# Antibody Fv design against a tyrosyl-tRNA synthetase

The target was a sequence from *Catellicoccus marimammalium* tyrosyl-tRNA synthetase (cluster 1), possibly a single domain of the enzyme.

Target: MFKGEVEKLSKEEIDDVFAHEDHVSISNSLVNIVDLLVNTGIEPSKRQAREDIENGAIYINGRRNTDVNSVINPNDNYDGEYLIIRKGKKKYYIAKIIK

Starting Fv: VH: QVQLQESGAELVRPGASVKLSCKASGYTFTKFYMNWVKQRPGQGLEWIGNINPDDGDTNYNQKFKDKATLTVDKSSNTAYIQLSSPTSEDSAVYYCTRPGFGPDYWGQGTTLTVSA VL: DIQLTQSPALMSASPGEKVTMTCSASSSVTLLYWYQQKPRSSPKPWIYLGSLLTSGVPARFSGSGSGTSYSLTISSMEAEDAATYYCQQRDDLPHTFGGGTKLELK

Modelled complex:
């Protein structure tokens, strides 16, 4: 049950969503935003990922990110357990951080 | 548990179009691109293309653009690959895959044999 | 298209030996993957982003490299490691695979 504000959920609420919804797994290493999106299967190629980032369609933990050179630190939010990615208006991805 | 269940082995005559399926379960089908990969017996892997199940947008390896047509049925969480005018060169195992970290999911493969 | 060339095409190793195989790309890539495939099985994800081990992969495996040159290393060969290993890039469409390195137990 996603209402477009998944990034405002508490860690406990995300744990509940994690148990019942799909998600991707990512490492806890620093990663370029383009590589993150392609590796998780959210984007099909670097070209498409760059276009979507530059067009303002990508949000990381609720903040729009338009810089294709951004380096994402998975440990910045949710005690380093989750990273929330939104593509466009309604596609949310919950990434489980794997140590 | 993400699962990709592919259709059973197929034996077809040259020229008779064939459609292989990949039923997805355990995740939201429309959120991830579905990929197709070909492997001829004793040979390596070739990426055929992918499809965005949400809107049907496709990307094809140019080598396969006149051979393969990728489609989805969102109501059944099923991806399809249709092969036109099959020849012996199309005899292979066809895999569907959903990419991701570590949990890169692959179907079990469908063997297509195009009889001579 | 980005071409991936794997070397050697065929190699063998005795138990306990160090094994290294390479994947060379025709242009620089960062999204580089390795798969292990045994006969009659689908490819199994093994290493992603050049160096990160997929869950369940034994620690004797490692991936290294950047740009146009990547390697998969087994620090001490075991019988179960005999398989064909493929690299794949996802930087550009079409995604491409290397031709494979078949590793045999000597």

The site ran along target residues His20–Ser27 and Asp35–Arg47 and took in a strand bearing Lys91–Tyr93. Numbering is sequential along each chain. Binder residues are marked VH or VL, and unmarked residues are the target's.

All structures and binding effects here were computed, not measured. Each round altered the template, the best design up to that point.

## Round 1

The sequence containing VH N50R, VL L52Y and VL R90L was predicted to bind much more loosely. The original residues had only grazed the target: VH Asn50 at Pro44, VL Leu52 at Ser27, and VL Arg90 around Val38. No reliable pose emerged, so the cause remained unclear.

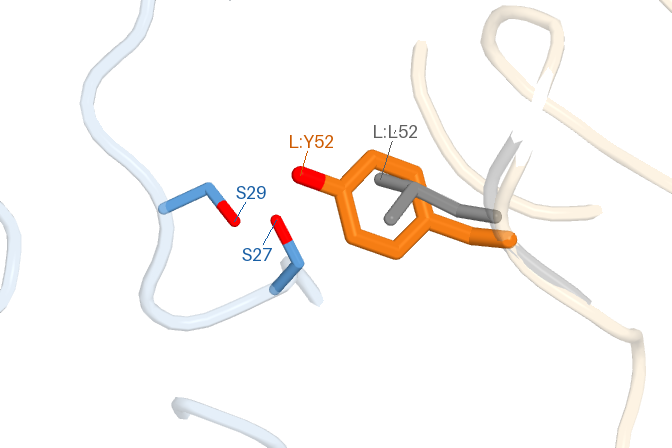
VL L52Y, overlaid on the template's pose near Ser27 and Ser29, with the old side chain gray, the new one orange and target residues blue. Each close-up shows one of several predicted models, with close polar atoms joined by dashes; the discussion ignores those that don't recur across predictions.

## Round 2

Making VH N59I, VH F101M and VL L31F lowered predicted binding. In CDR-H3, VH Phe101 had rested against Ser25, Ile26, Asn39 and Thr40. Methionine kept Ile26 and Asn39 and added a backbone hydrogen bond to the latter, but perhaps covered the patch less well than a ring. VL Phe31 reached Val34, while VH Ile59 made no lasting contact. Salt bridges also shifted, with VH Lys31 losing Asp22 and VL Asp92 gaining Arg47.

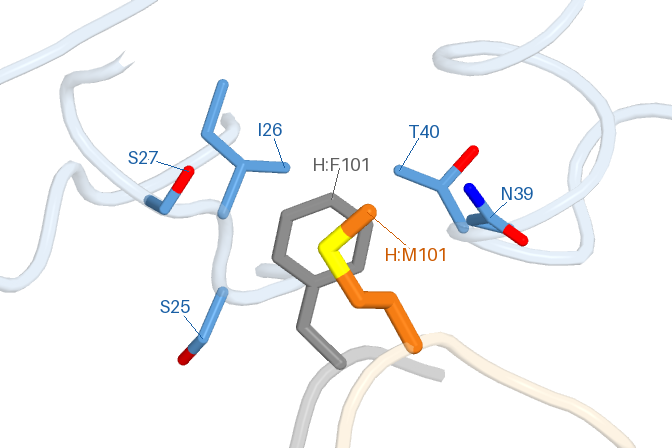
VH F101M beside Ser25, Ile26, Asn39 and Thr40.

## Round 3

The model estimated that VH F101R, VL T30V and VL D91E sharply diminished binding. It could not place the variant with confidence. Arginine brought charge to an uncharged patch, and valine lacked the hydroxyl with which VL Thr30 had hydrogen-bonded to Asp35 and Lys46. Glutamate lengthened the acid that paired with Lys46. Any of these could have contributed.

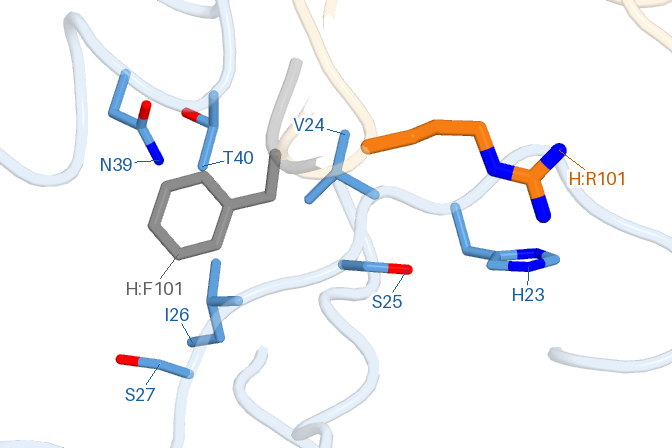
VH F101R near Ser25, Ile26, Asn39 and Thr40.

## Round 4

With VH Y27F, predicted binding held about steady. The CDR-H1 tyrosine had packed against Asp22, which phenylalanine only brushed, while VH Tyr33 gained a backbone hydrogen bond to Gly41. The hydroxyl appeared dispensable, but the template stayed unchanged.

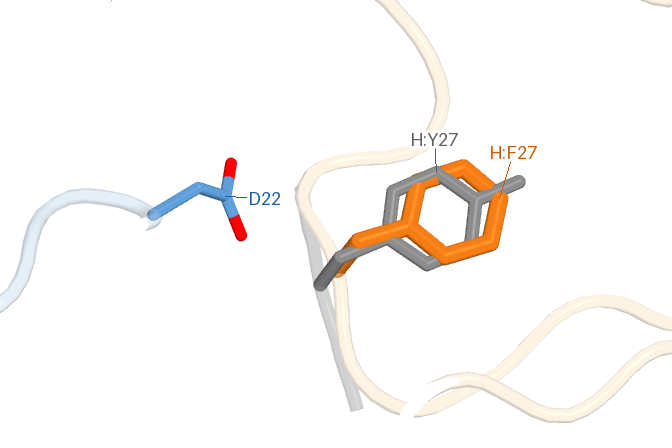
VH Y27F next to Asp22.

## Round 5

According to the model, VH K31V likely weakened binding. This CDR-H1 lysine had formed a salt bridge with Asp22, hydrogen-bonded to the Tyr92 backbone, and both packed against and hydrogen-bonded to Tyr93. Valine made only glancing contact with Gly41 and Ile42. A short, nonpolar side chain apparently could not replace lysine's reach and terminal amine.

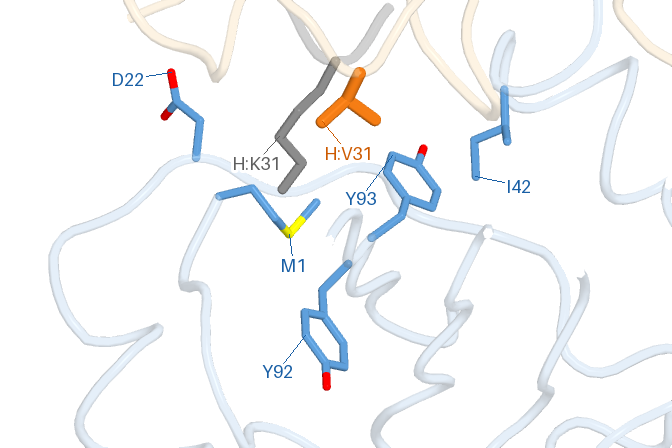
VH K31V with Asp22, Ile42, Tyr92 and Tyr93.

## Round 6

The sequence containing VH N52D, VH F101L and VL L31K was expected to bind far less tightly. Its pose was uncertain. Leucine removed the CDR-H3 ring, and lysine put a positive charge where VL Leu31 had lain against Val38 and Lys46, possibly repelling the latter. VH Asn52 had merely skimmed Lys91.

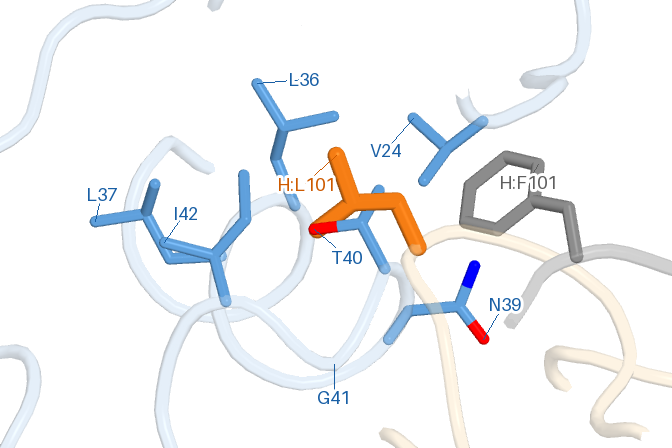
VH F101L, overlaid on the template's pose near Leu36, Asn39 and Thr40.

## Round 7

Introducing VH N52Y, VH G100L and VH F101P sent predicted binding down steeply. No dependable complex was modelled. VH Gly100 had sat close to Asn39 and Thr40, where leucine may have been too bulky. Proline both removed the neighbouring aromatic ring and constrained the loop, while tyrosine added bulk near Lys91.

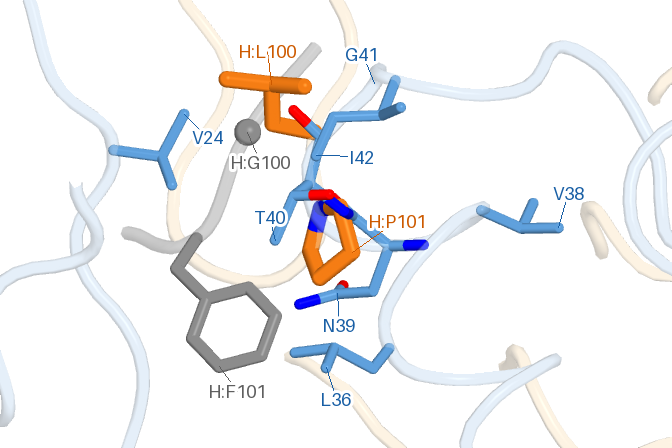
VH F101P and G100L, overlaid on the template's pose near Val24, Asn39 and Thr40.

## Round 8

The model estimated that VH F32W, VL L52M and VL L93S reduced binding. Tryptophan kept the packing of VH Phe32 against Val24 and Tyr93 and added Gly41, while methionine stayed peripheral near Ser27. Serine gave up the contact between VL Leu93 and Ser45. That loss may have mattered, though it was not tested alone.

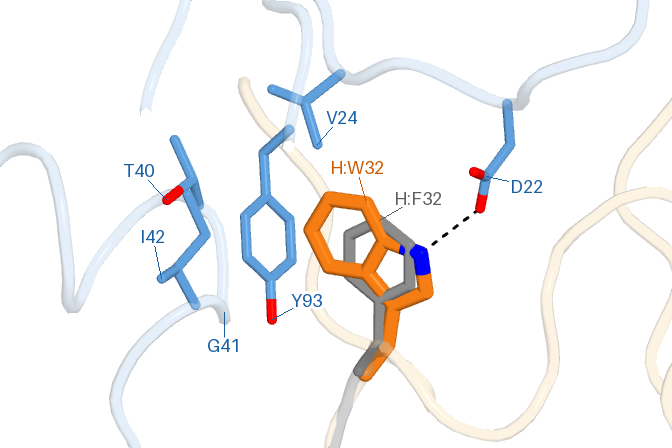
VH F32W among Val24, Gly41 and Tyr93.

## Round 9

With VL D91W, predicted binding weakened. In CDR-L3, tryptophan kept the backbone hydrogen bond to Lys46 and spread onto Val34, Asp35 and Val38, but could not form the aspartate's salt bridge. VL Asp92 paired with Lys46 instead, while the VL Thr30–Lys46 hydrogen bond and VH Lys31–Asp22 salt bridge disappeared. Extra packing seemingly did not repay the disturbed polar network.

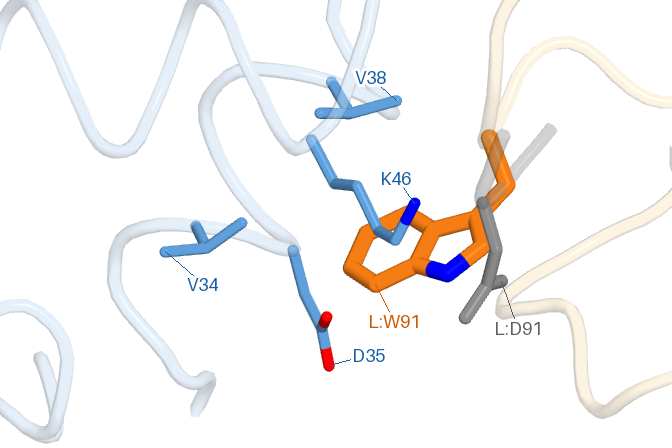
VL D91W beside Val34, Asp35, Val38 and Lys46.

## Round 10

In the model, VH K31G, VL T30S and VL H95L likely cut binding severely. No trustworthy pose was found. Glycine removed the lysine side chain, a plausible cause given round 5. Serine retained a hydroxyl, whereas leucine could not reproduce the hydrogen bond from VL His95 to the Pro44 backbone.

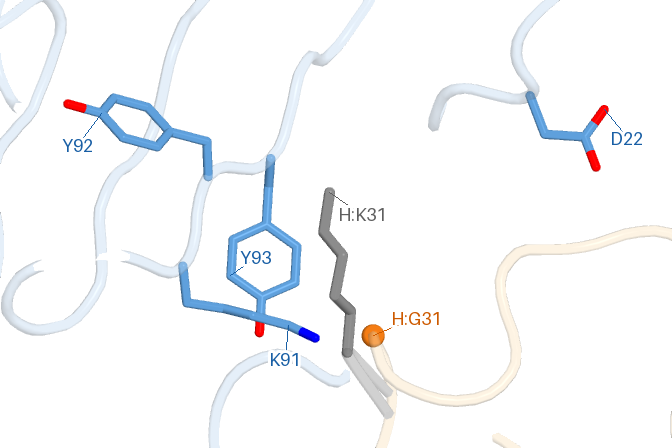
VH K31G near Asp22, Tyr92 and Tyr93.

## Round 11

The sequence containing VH Y27F, VH P99S and VL L31Y was predicted to bind much more weakly. Its placement was unresolved. VH Y27F had been neutral alone, which pointed toward the other substitutions. Losing VH Pro99, which had packed on Gly41, may have loosened CDR-H3, and tyrosine may have crowded the helix around Val38.

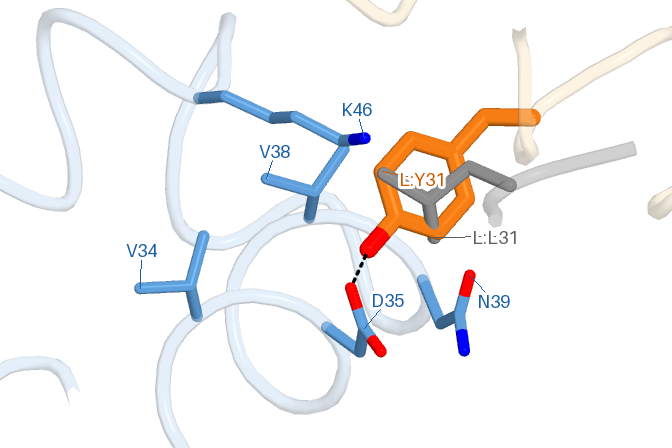
VL L31Y beside Asp35, Val38, Asn39 and Lys46.

## Round 12

Making VL Y48S, VL R90K and VL L93R brought a large drop in predicted binding. The model settled on no convincing pose. VL Tyr48, in the framework, and VL Arg90 had touched Asn39 only lightly, but may have supported the binding loops. Arginine in place of VL Leu93 added positive charge by Ser45, close to the basic Lys46 and Arg47.

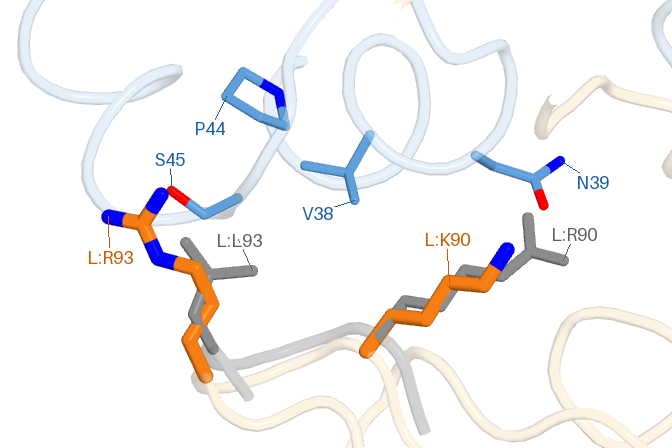
VL L93R and R90K near Val38, Asn39, Pro44 and Ser45.

## Round 13

The model estimated that VH F101L, VL T30I and VL D91Q greatly diminished binding. The pose was again unreliable. The positions from round 3 now lost the CDR-H3 ring along with the hydroxyl and negative charge facing Lys46, and their separate effects could not be distinguished.

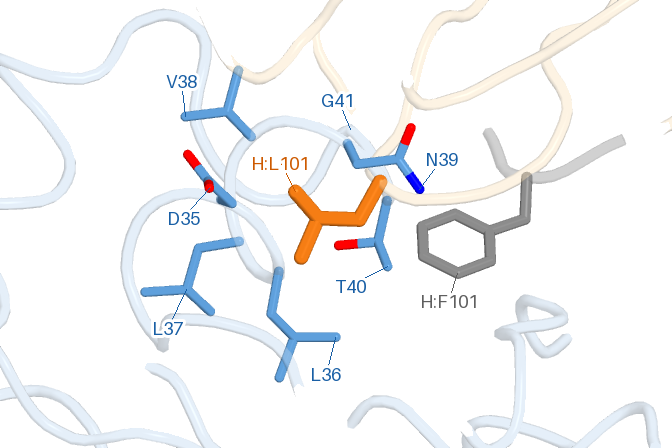
VH F101L, overlaid on the template's pose near Leu36, Asn39 and Thr40.

## Round 14

With VH Y27F, VH F101W and VH P103S, predicted binding improved. Tryptophan kept the contacts of VH Phe101 and also reached Leu36, suggesting that a larger aromatic ring filled this patch better. VH Phe27 only brushed Asp22, and VH position 103 had no persistent contact before or after. Tryptophan was thus the most plausible contributor, though it was not isolated. This variant became the template.

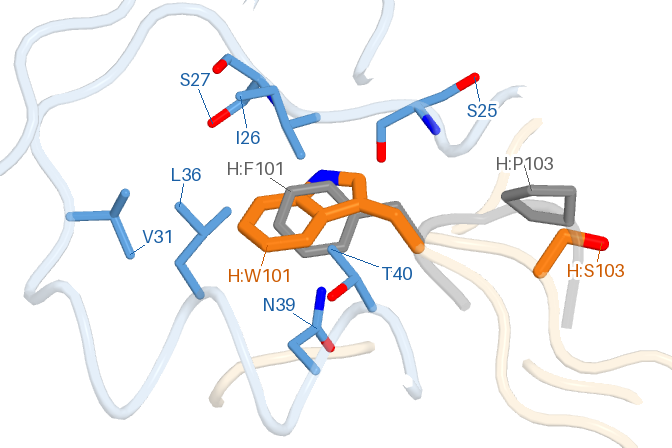
VH F101W and P103S, with Ser25, Ile26, Leu36, Asn39 and Thr40.

## Round 15

According to the model, VH F27V, VL S51Y and VL H95L likely enhanced binding. VH Val27 packed against Glu21, VL Tyr51 made no stable contact, and VL Leu95 gave up the hydrogen bond to Pro44. Elsewhere, VH Phe32 gained His23 and Ile42, the Lys91 salt bridge passed from VH Asp54 to VH Asp55, and VL Thr30 lost its bond to Asp35. The smaller valine may have let CDR-H1 settle closer, but credit could not be assigned. All three substitutions entered the template.

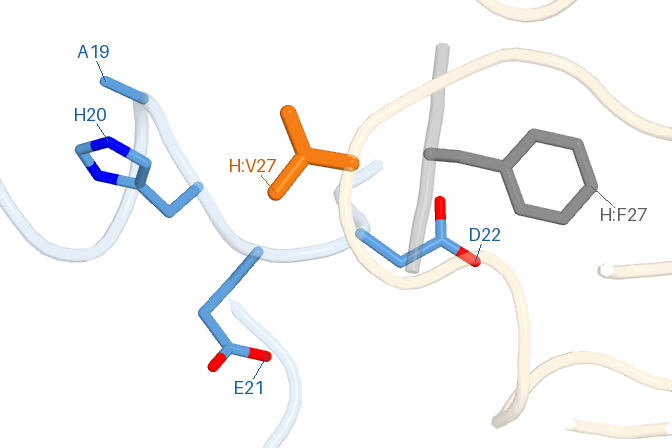
VH F27V near Glu21 and Asp22, with the previous binder overlaid on the new pose.

## Round 16

The sequence containing VH G100A was predicted to bind more tightly. Like glycine, alanine only grazed Val24, Ser25 and Asn39, and VL Leu31 lost its packing on Asp35, so the contacts did not explain the gain. A methyl group may have steadied CDR-H3 without the bulk of the leucine in round 7. The substitution was kept.

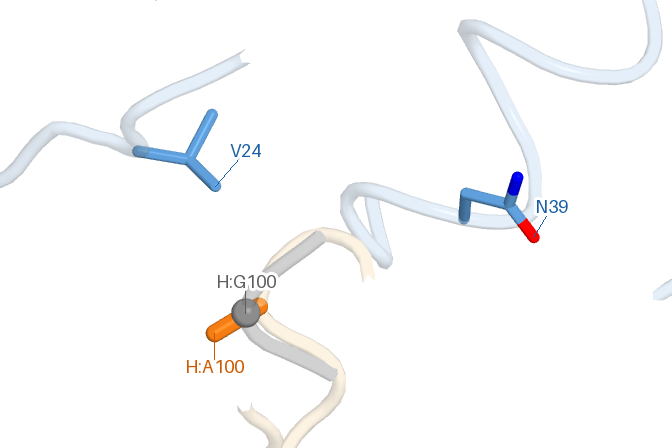
VH G100A near Val24 and Asn39.

## The resulting design

The round 16 design was the best overall, with a confidently modelled interface and far better predicted binding than the start. It carried VH Y27V, G100A, F101W and P103S, plus VL S51Y and H95L.

Final Fv: VH: QVQLQESGAELVRPGASVKLSCKASGVTFTKFYMNWVKQRPGQGLEWIGNINPDDGDTNYNQKFKDKATLTVDKSSNTAYIQLSSPTSEDSAVYYCTRPAWGSDYWGQGTTLTVSA VL: DIQLTQSPALMSASPGEKVTMTCSASSSVTLLYWYQQKPRSSPKPWIYLGYLLTSGVPARFSGSGSGTSYSLTISSMEAEDAATYYCQQRDDLPLTFGGGTKLELK

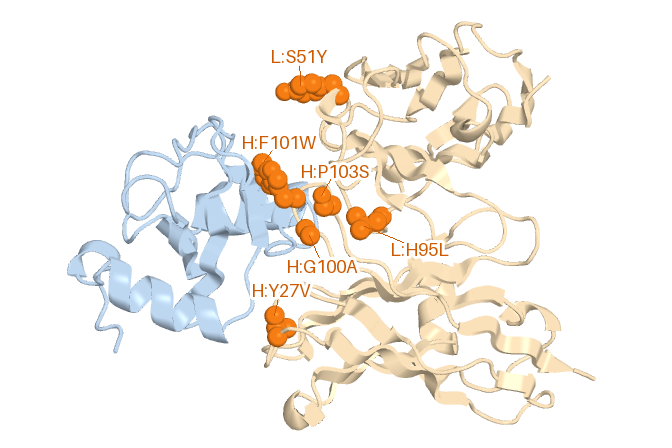
The final complex, with the target pale blue, the binder pale orange and side chains that differ from the start as orange spheres.

## What the predictions favored

The predictions favored a large aromatic at VH 101, where tryptophan finally lay against Ile26, Val31, Leu36, Asn39 and Thr40, with alanine beside it at VH 100. In CDR-H1, they favored lysine at VH 31 for Tyr92 and Tyr93, and retained phenylalanine at VH 32 against Val24, Ile42 and Tyr93. VH 27 did not need a ring.

Charge pairing completed the modelled interface: VL Asp91 met Lys46, VL Asp92 met Arg47, VH Asp55 met Lys91, and VH Arg98 met Asp22. Around Ser45 and Lys46, the best design kept a hydroxyl at VL 30 and leucines at VL 31 and 93.

The clearest changes to avoid were trading VH Lys31 or VL Asp91 for hydrophobic residues. Nonaromatic residues at VH 101 and added positive charge near Lys46 also accompanied weaker predicted binding, though only in combination with other substitutions.